User: One aspartate stands out on this target, a nuclear transport factor 2 family protein from Actinomycetes: it sits among aromatic side chains, a negative charge in a greasy setting. I want to learn what makes a nanobody better against that site.
Target sequence: MSNDNIILRGAASDALSGWTDLWNGELAKAEAICTPDVRIHFGGRTIGEAGDQVSTPSDLAGLIATFRATRPGLLYRVVEAYATADWGYSVWDATMGELHVGGIDTFHFTDGRIAHVYSVTAERPMSTSRRPPGGPG
Starting nanobody: QVQLVESGGGLVQPGGSLRLSCAASGSDIRFNTMGWYRQAPGEQRESVASMTAGGTTNYADSVKGRFTISRDNAKNTVALQMNSLKPEDTAVYYCHARDDIRGLGVDYWGQGTQVTVSS

Predicted structure:
């Protein structure tokens, strides 16, 4: 299936790219890519309650800033992503030194902005290291 | 820089009460699970009480009904009210914070405050 006709609409594609930038510390992206009443739901009983405190892009930026404050070198990378005009997903990895985990986010968009996110963090990377070996020419 | 600073420890007789306080700086505790741990000499550090960002509490069986964790997000503090104290509660009490909102969870610890319950 070709993903260039569905995934890469301007606003939704920009929002998914901005989401990764935001979690990597570009905090101004929260206002730029989210609706004013954005919601995020983390999987897991304890983590989910932290996400429930978010009701604005400013809350989201604050949560991310707090999270990053003690994680120097934390880096998120997209493993796979797909979006339409009104929903999408991102499979991601996070690294900090030798620590490596991953997760999955799903998105609902309103007018190209992120309105609602479900996020699940796994205990190991999603990238599994199954990429094909680099072949000689 | 995140810092957690405990206060309120001391010497108290059995049946008495103490209130511990933990002031946090460099982090907004609104988004953290906050807790209290304790460690007696020769023992492993054990969880005493915790409170999630949404207010859900959990207590060790040995303290249920006697201890109450609370937080004040505006002051960025968490407290432990300890009633009906027993000699077995003697320990160094540590404030604890954790976030792992999106993986790679990190624990923060205070320096600890001594609580001694003796007759």
């Amino acid at each position: 299936m070709s993903n260039d006709n569905i995934i890469l609409r301007g606003a939704a594609s920009d929002a998914l790219s901005g989401w990764t930038d935001l979690w990597n510390g570009e905090l101004a992206k929260a206002e730029a890519i989210c609706t004013p009443d954005v919601r995020i739901h983390f999987g897991g009983r304890t983590i989910g309650e932290a996400g429930d405190q978010v009701s604005t892009p400013s809350d989201l930026a604050g949560l991310i800033a707090t999270f990053r404050a003690t994680r120097p070198g934390l880096l998120y990378r997209v493993v796979e992503a797909y979006a339409t005009a009104d929903w999408g997903y991102s499979v991601w990895d996070a690294t900090m030194g030798e620590l490596h985990v991953g997760g999955i986010d799903t998105f609902h968009f309103t007018d190209g902005r992120i309105a609602h996110v479900y996020s699940v963090t796994a205990e190991r990377p999603m990238s599994t290291s199954r990429r094909p070996p680099g072949g000689p020419g | 820089q995140v810092q957690l600073v405990e206060s309120g420890g001391g010497l108290v007789q059995p049946g008495g009460s103490l209130r511990l306080s933990c002031a946090a700086s460099g982090s907004d505790i609104r988004f953290n699970t906050m807790g209290w741990y304790r460690q007696a000499p020769g023992e492993q550090r054990e969880s005493v009480a915790s409170m999630t960002a949404g207010g859900t509490t959990n207590y060790a069986d040995s303290v249920k009904g006697r201890f109450t964790i609370s937080r004040d997000n505006a002051k960025n503090t968490v407290a432990l009210q300890m009633n009906s104290l027993k000699p077995e509660d003697t320990a160094v009490y540590y404030c604890h914070a954790r976030d792992d909102i999106r993986g790679l969870g990190v624990d923060y610890w205070g320096q600890g405050t001594q609580v001694t319950v003796s007759s």
Numbering runs sequentially along each chain. The aspartate is Asp105. How does the starting design meet it?

Advisor: Through Arg102 in CDR3. It forms a salt bridge with target Asp105 and packs against the target's Trp23, Phe42, Phe67, Tyr76 and Trp92. Next to it, Ile101 packs on Phe42, Ala50, Leu63 and Phe67, and Asp99 pairs with Arg71. CDR2 works along Glu49, while CDR1 places Arg30 by Asp59 and Phe31 against Gln53, Gly62 and Leu63. All of this, structures and binding effects alike, is computed; nothing here has been measured.

User: Take the start as the reference. The first change is Asp99Thr, in CDR3. What happens?

Advisor: It is predicted to be helpful, so Thr99 joins the reference. Asp99 packed on target Phe67 and held Arg71 by a salt bridge and a backbone hydrogen bond. Thr99 keeps only the backbone bond. Losing a salt bridge would not suggest a gain, and the contacts don't explain it.

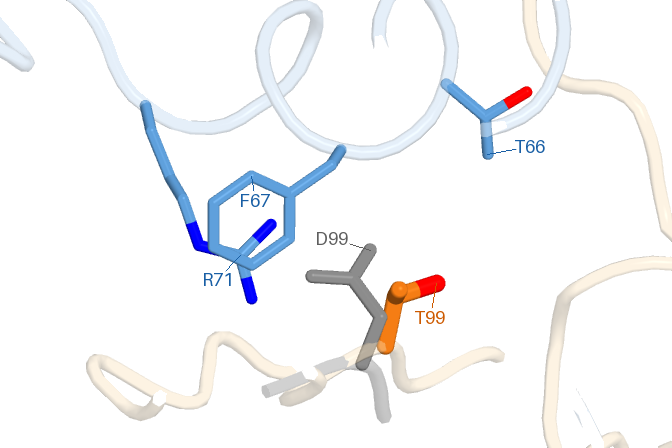
Close-up of Asp99Thr, with the old side chain in gray, the new one in orange and the target's Thr66, Phe67 and Arg71 in blue. Dashes in these pictures mark polar contacts in a single prediction; the description keeps to bonds found in a majority of the models.

User: The next design pairs Asp28Asn in CDR1 with Ile101Tyr in CDR3. Better or worse?

Advisor: Predicted affinity is higher, and both changes are carried forward. Asp28 made a backbone hydrogen bond to target Thr66; Asn28 hardly contacts it. Tyr101 still packs on Trp23, Phe42, Leu63 and Phe67, adds Ala50, and its side chain hydrogen-bonds to the backbone of Leu63 and Phe67. A plausible reason is that tyrosine combines an aromatic face with a polar hydroxyl, though the pair was not separated.

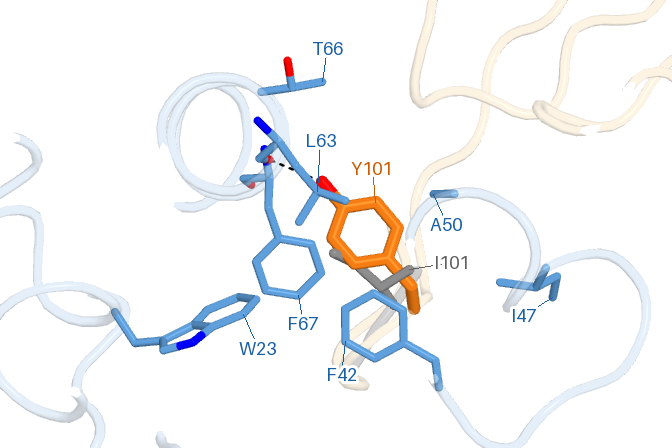
Close-up of Ile101Tyr, with the target's Trp23, Phe42, Ile47, Ala50, Leu63, Thr66 and Phe67.

User: Now Asn32Met, also in CDR1. What does the model say?

Advisor: This change is predicted to be harmful, and the reference stays put. Asn32 had only slight contact with target Thr66, whereas Met32 packs against it. Elsewhere, Gly54 loses its backbone hydrogen bond to Glu49. The extra packing perhaps doesn't repay that loss.

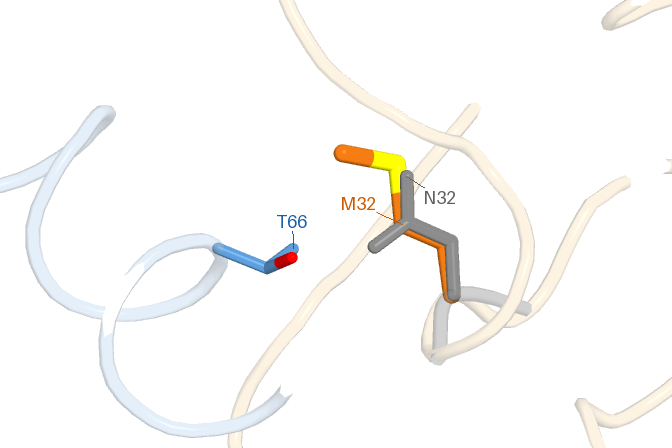
Close-up of Asn32Met, with the target's Thr66.

User: Consider Ala53Ser in CDR2 plus Tyr108Thr near the end of CDR3.

Advisor: The modelled interface improves, and the reference takes on both. Ala53 packed on target Ala50; Ser53 instead hydrogen-bonds to that residue's backbone. Tyr108 packed on Thr70, a contact Thr108 nearly gives up. Arg102 also gains a hydrogen bond to Ser119. The small polar serine may suit the exposed backbone, but neither change was tested alone.

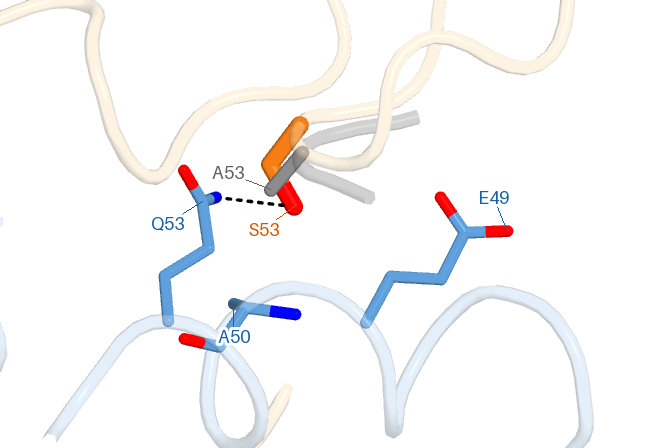
Close-up of Ala53Ser, with the target's Glu49, Ala50 and Gln53.

User: What if both loops receive an acid: Ser53Asp plus Tyr101Asp?

Advisor: The combination is expected to reduce affinity strongly, so it is dropped. The reference has Ser53 bonded to the backbone of target Ala50 and Tyr101 lying across Phe42, Ala50, Leu63 and Phe67. For the two aspartates the model offers no reliable placement, so new contacts can't be read. A charged side chain is probably a poor replacement for tyrosine on such a nonpolar patch.

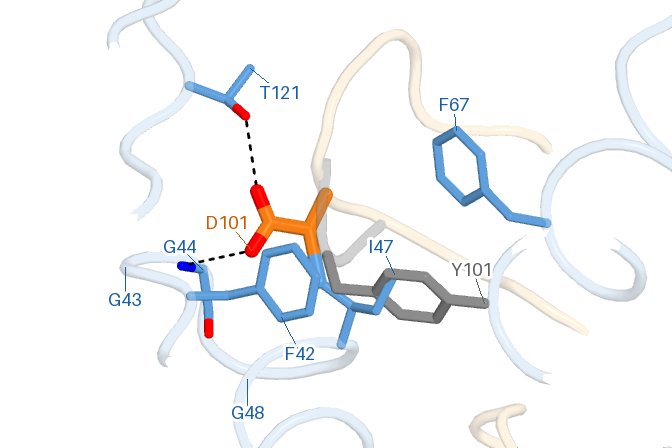
Close-up of Tyr101Asp, with the target's Phe42, Gly43, Gly44, Ile47, Gly48, Phe67 and Thr121.

User: Back to the residue that meets Asp105. How does Arg102His fare?

Advisor: Predicted affinity is much lower, and Arg102 remains. The arginine's salt bridge with target Asp105, its hydrogen bond to Ser119 and its packing among the aromatics all disappear. His102 settles on Ile47 and Thr121 instead, with a hydrogen bond to the latter. Tyr101 also moves, gaining Tyr76 but losing Phe42 and Ala50. Histidine is likely too short and too weakly charged to stand in for arginine here.

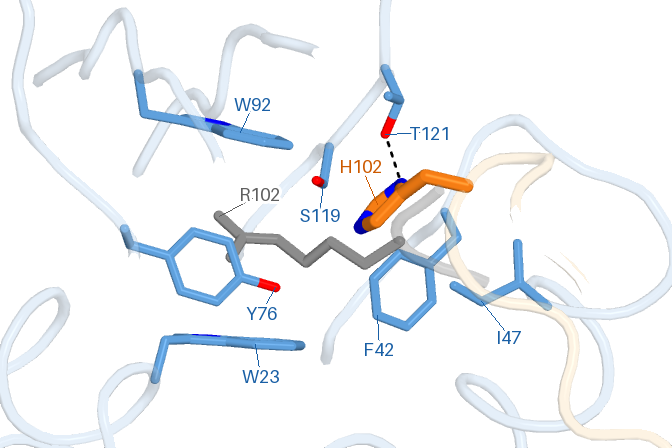
Close-up of Arg102His, with the target's Trp23, Phe42, Ile47, Tyr76, Trp92, Ser119 and Thr121.

User: CDR1 has an arginine too. What does Arg30Ile do?

Advisor: It is predicted to be harmless: about level with the reference, which is kept. Arg30 has a salt bridge with target Asp59 and a side-chain hydrogen bond to the backbone of Gln53; Ile30 simply packs on Gln53. Thr52 and Thr56 lose contacts with Glu49, while Ser53 gains a hydrogen bond to its backbone. The charge pair at Asp59 therefore seems to add little overall.

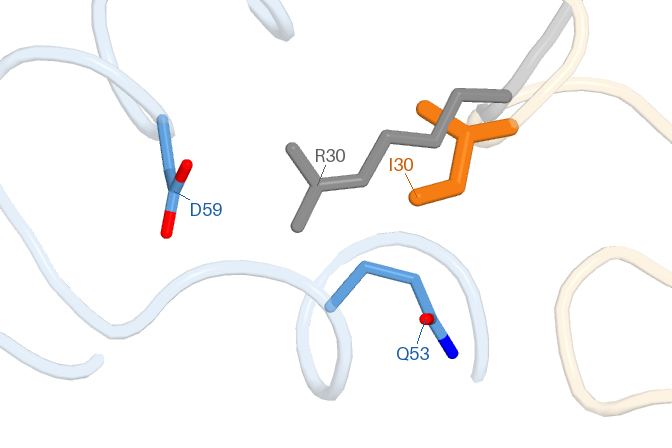
Close-up of Arg30Ile, with the target's Gln53 and Asp59.

User: Next is Gly103Tyr, beside Arg102 in CDR3. Does a large side chain fit?

Advisor: The modelled interface deteriorates badly, and Gly103 is retained. Glycine makes only light contact with target Phe67, Arg71 and Thr121. Tyr103 packs on Ala122 and Glu123, but Tyr101 loses its packing on Ala50 and Leu63 and its hydrogen bond to Leu63. The added bulk probably disturbs its neighbor.

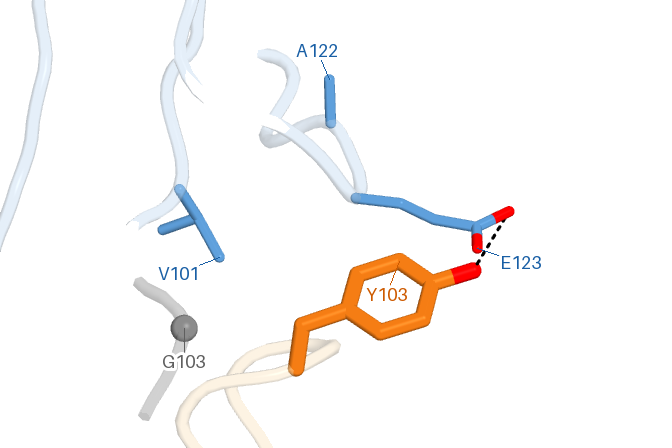
Close-up of Gly103Tyr, with the old binder laid onto the new pose and the target's Val101, Ala122 and Glu123.

User: Try Thr99Asp together with Tyr101Leu, both in CDR3.

Advisor: Together they are predicted to be very harmful, so neither is adopted. Asp99 regains the salt bridge with target Arg71, packs on Phe67 and hydrogen-bonds to Thr70. Leu101, however, keeps only Phe67 of tyrosine's contacts. Leucine is greasy but has no hydroxyl, which may matter here; the share due to Asp99 is unknown.

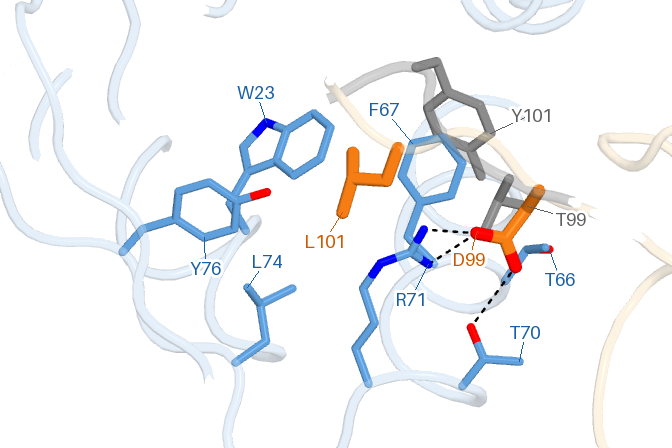
Close-up of Tyr101Leu and Thr99Asp, with the target's Trp23, Thr66, Phe67, Thr70, Arg71, Leu74 and Tyr76.

User: Then Ser53Ile plus Tyr101Phe, which keeps an aromatic ring at 101?

Advisor: The pair is expected to reduce affinity greatly, and the reference holds. Ile53 packs on target Glu49, Ala50 and Gln53, but the serine's side-chain hydrogen bond is gone. Phe101 packs only on Ile47 and Phe67 and loses both backbone hydrogen bonds. Phenylalanine differs from tyrosine by just the hydroxyl, so that group may be important, although Ile53 clouds the comparison.

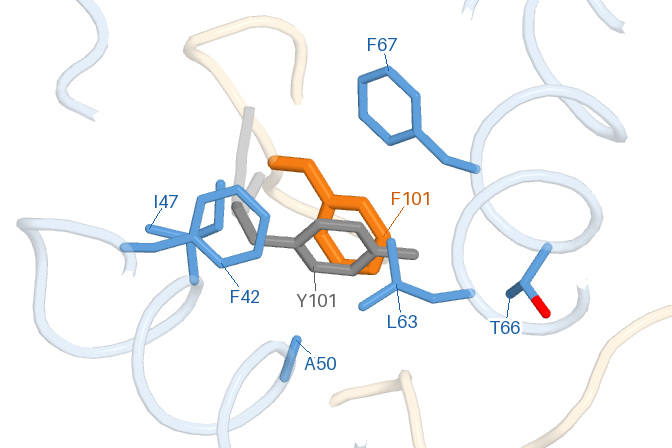
Close-up of Tyr101Phe, with the target's Phe42, Ile47, Ala50, Leu63, Thr66 and Phe67.

User: And Asp100Thr, just before that tyrosine?

Advisor: Strongly harmful, by the prediction; Asp100 stays. It packs on target Ile47, which Thr100 only grazes. Arg102 loses its packing on Phe67 and its hydrogen bond to Ser119, yet Arg102, Ser53 and Gly103 each gain a hydrogen bond elsewhere. Such mixed contacts don't account for the size of the drop.

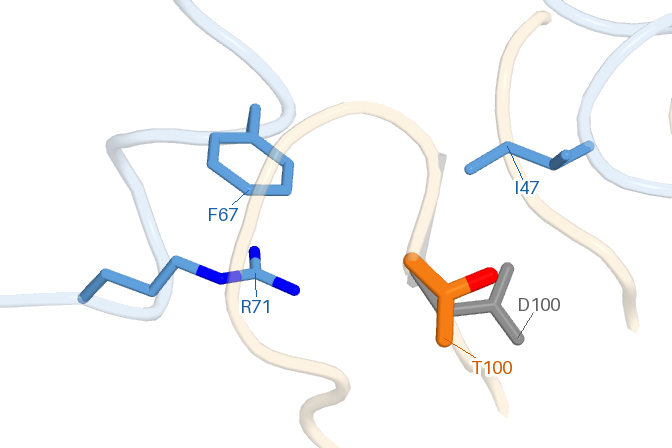
Close-up of Asp100Thr, with the target's Ile47, Phe67 and Arg71.

User: Now Thr56Arg in CDR2 with Arg102Phe in CDR3.

Advisor: Predicted affinity is lower, so the reference is unchanged. Thr56 hydrogen-bonds to target Glu49; Arg56 makes a salt bridge with it but also sits close to the target's Arg45, a like charge. Phe102 packs only on Thr121, giving up Asp105 and the aromatics around it. An uncharged ring cannot replace the arginine's salt bridge, a likely part of the loss.

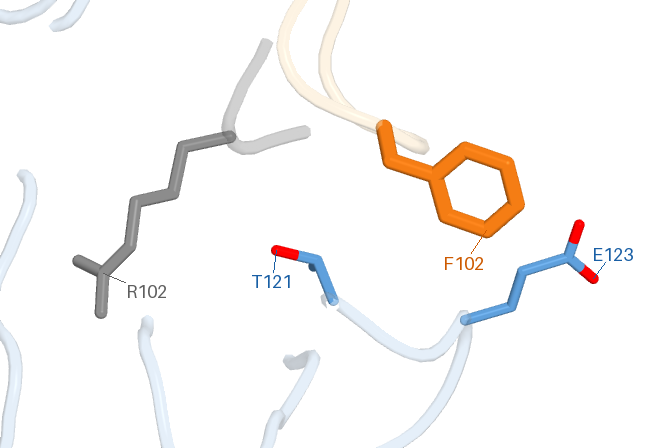
Close-up of Arg102Phe, with the old binder laid onto the new pose and the target's Thr121 and Glu123.

User: Another pair spans the same loops: Thr56Ser plus Tyr101Leu.

Advisor: A large loss is predicted, and both are set aside. Ser56 has only faint contact with target Glu49, where Thr56 had a hydrogen bond. Leu101 packs on Ile47, Leu63 and Phe67 but makes neither of tyrosine's backbone hydrogen bonds, and Arg102 loses Ser119. The missing hydroxyl at 101 is again a possible cause, not an isolated one.

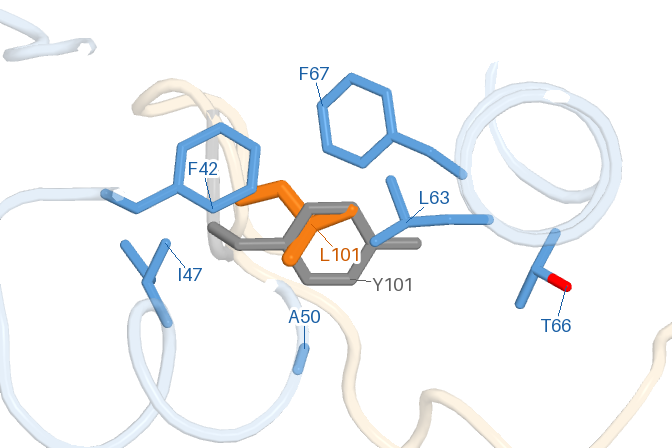
Close-up of Tyr101Leu, with the target's Phe42, Ile47, Ala50, Leu63, Thr66 and Phe67.

User: What about Phe31Asn in CDR1 plus Thr52Ser in CDR2?

Advisor: The modelled interface becomes far worse, so Phe31 and Thr52 remain. Phe31 packs on target Gln53, Gly62, Leu63 and Thr66; Asn31 reaches only Leu63. Ser52 keeps the hydrogen bond to Glu49 but loses the packing on Thr46 and Glu49. Both replacements are smaller, and lost packing probably contributes, in proportions unknown.

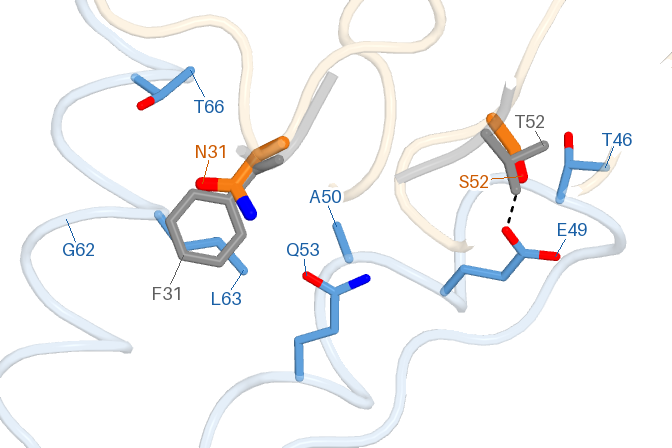
Close-up of Phe31Asn and Thr52Ser, with the target's Thr46, Glu49, Ala50, Gln53, Gly62, Leu63 and Thr66.

User: Consider Thr99Asp plus Arg102His.

Advisor: This design is predicted to be very harmful and goes no further. Asp99 restores the salt bridge with target Arg71, while His102 packs on Phe42, Ile47 and Thr121 without reaching Asp105. Tyr101 again loses Phe42 and Ala50. The loss of arginine's charge pair probably weighs heavily, since Arg102His alone gave a similarly large drop.

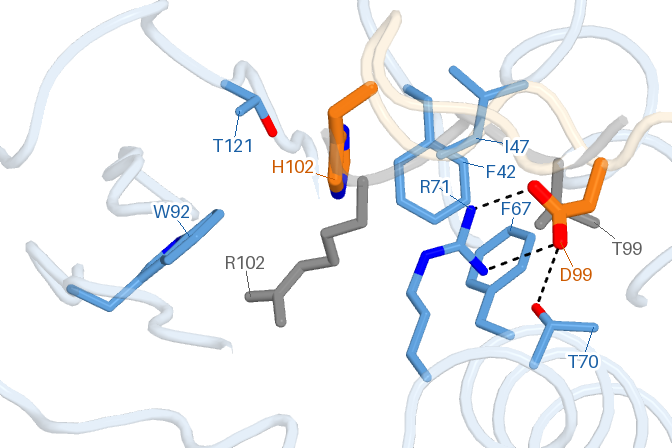
Close-up of Arg102His and Thr99Asp, with the target's Phe42, Ile47, Phe67, Thr70, Arg71, Trp92 and Thr121.

User: Then Ser27Asp in CDR1 with Thr99Pro in CDR3?

Advisor: Predicted affinity falls sharply, and the reference survives. Ser27 only brushes target Thr66 and Ala69, but Thr99 hydrogen-bonds to Arg71 through both backbone and side chain. Neither new residue is placed reliably. Proline lacks the side-chain hydroxyl and the backbone N-H, which may be part of the problem.

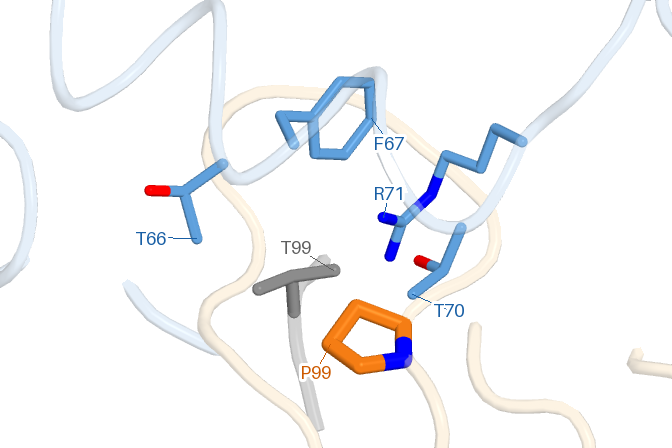
Close-up of Thr99Pro, with the target's Thr66, Phe67, Thr70 and Arg71.

User: Gly103Tyr comes up again, now with Ser53Glu.

Advisor: It is still predicted to be strongly harmful, so both are left out. Here Tyr103 finds many partners: it packs on target Phe67, Arg71, Leu74, Ala94, Met96 and Val101, and bonds to the backbone of Met96 and Leu99. Even so, Tyr101 loses its bond to Phe67's backbone and Thr56 its bond to Glu49. Glu53 packs beside Glu49, where like charges may repel.

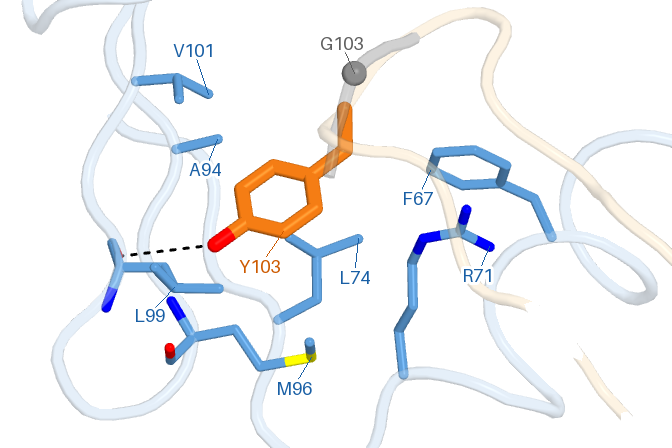
Close-up of Gly103Tyr, with the target's Phe67, Arg71, Leu74, Ala94, Met96, Leu99 and Val101.

User: And Asn28Lys plus Ser53His?

Advisor: The pair is expected to reduce affinity, and the reference stands. Lys28, like Asn28, has little contact with target Thr66. His53 packs on Glu49 and Ala50 and hydrogen-bonds to the backbone of both, more than Ser53 manages. The contacts don't explain the loss.

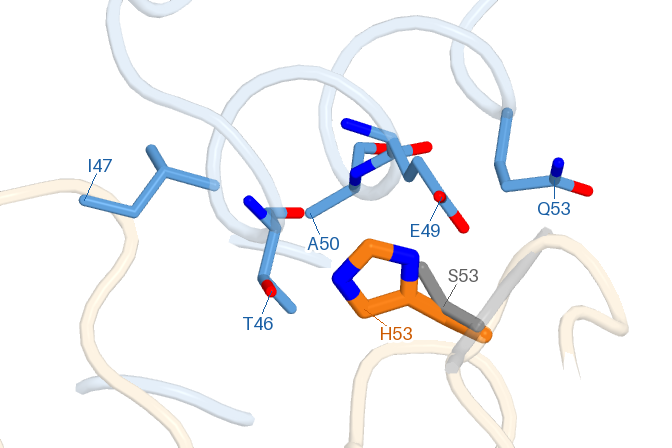
Close-up of Ser53His, with the target's Thr46, Ile47, Glu49, Ala50 and Gln53.

User: Which design comes out best?

Advisor: The one reached with Ala53Ser plus Tyr108Thr. Relative to the start it carries Asp28Asn, Ala53Ser, Asp99Thr, Ile101Tyr and Tyr108Thr, and its predicted affinity is far higher.
Best design: QVQLVESGGGLVQPGGSLRLSCAASGSNIRFNTMGWYRQAPGEQRESVASMTSGGTTNYADSVKGRFTISRDNAKNTVALQMNSLKPEDTAVYYCHARTDYRGLGVDTWGQGTQVTVSS

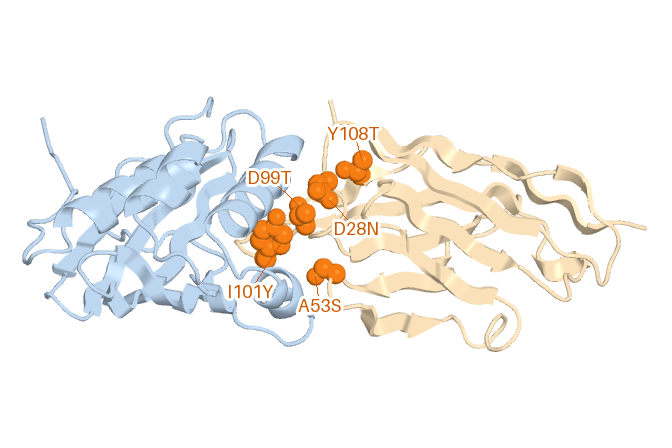
The whole final complex, with the target in pale blue, the binder in pale orange and the side chains that differ from the start as orange spheres.

User: So what does this target want from a binder?

Advisor: Above all, the predictions favor arginine at 102, long and positively charged, to pair with target Asp105 among the aromatics. Histidine alone is costly, and phenylalanine fares poorly in a pair. At 101 they favor tyrosine, which covers Phe42, Ala50, Leu63 and Phe67 and bonds to the backbone. Aspartate, leucine and phenylalanine all appear in losing designs, though always with a second change.

Around these two, the predictions favor keeping Gly103 small and Asp100 as it is, and threonine over aspartate at 99, despite Arg71 nearby. In CDR2, a small polar serine at 53 looks suitable beside Ala50; larger or acidic replacements appear only in losing pairs. Thr52 and Thr56 serve Glu49, and Phe31 supplies packing in CDR1, but their roles were tested only in combination. Arg30 seems replaceable by isoleucine.

What to avoid is losing the charge at 102, adding bulk at 103, or judging a change by its new contacts alone: Tyr103 gained many and still fared badly.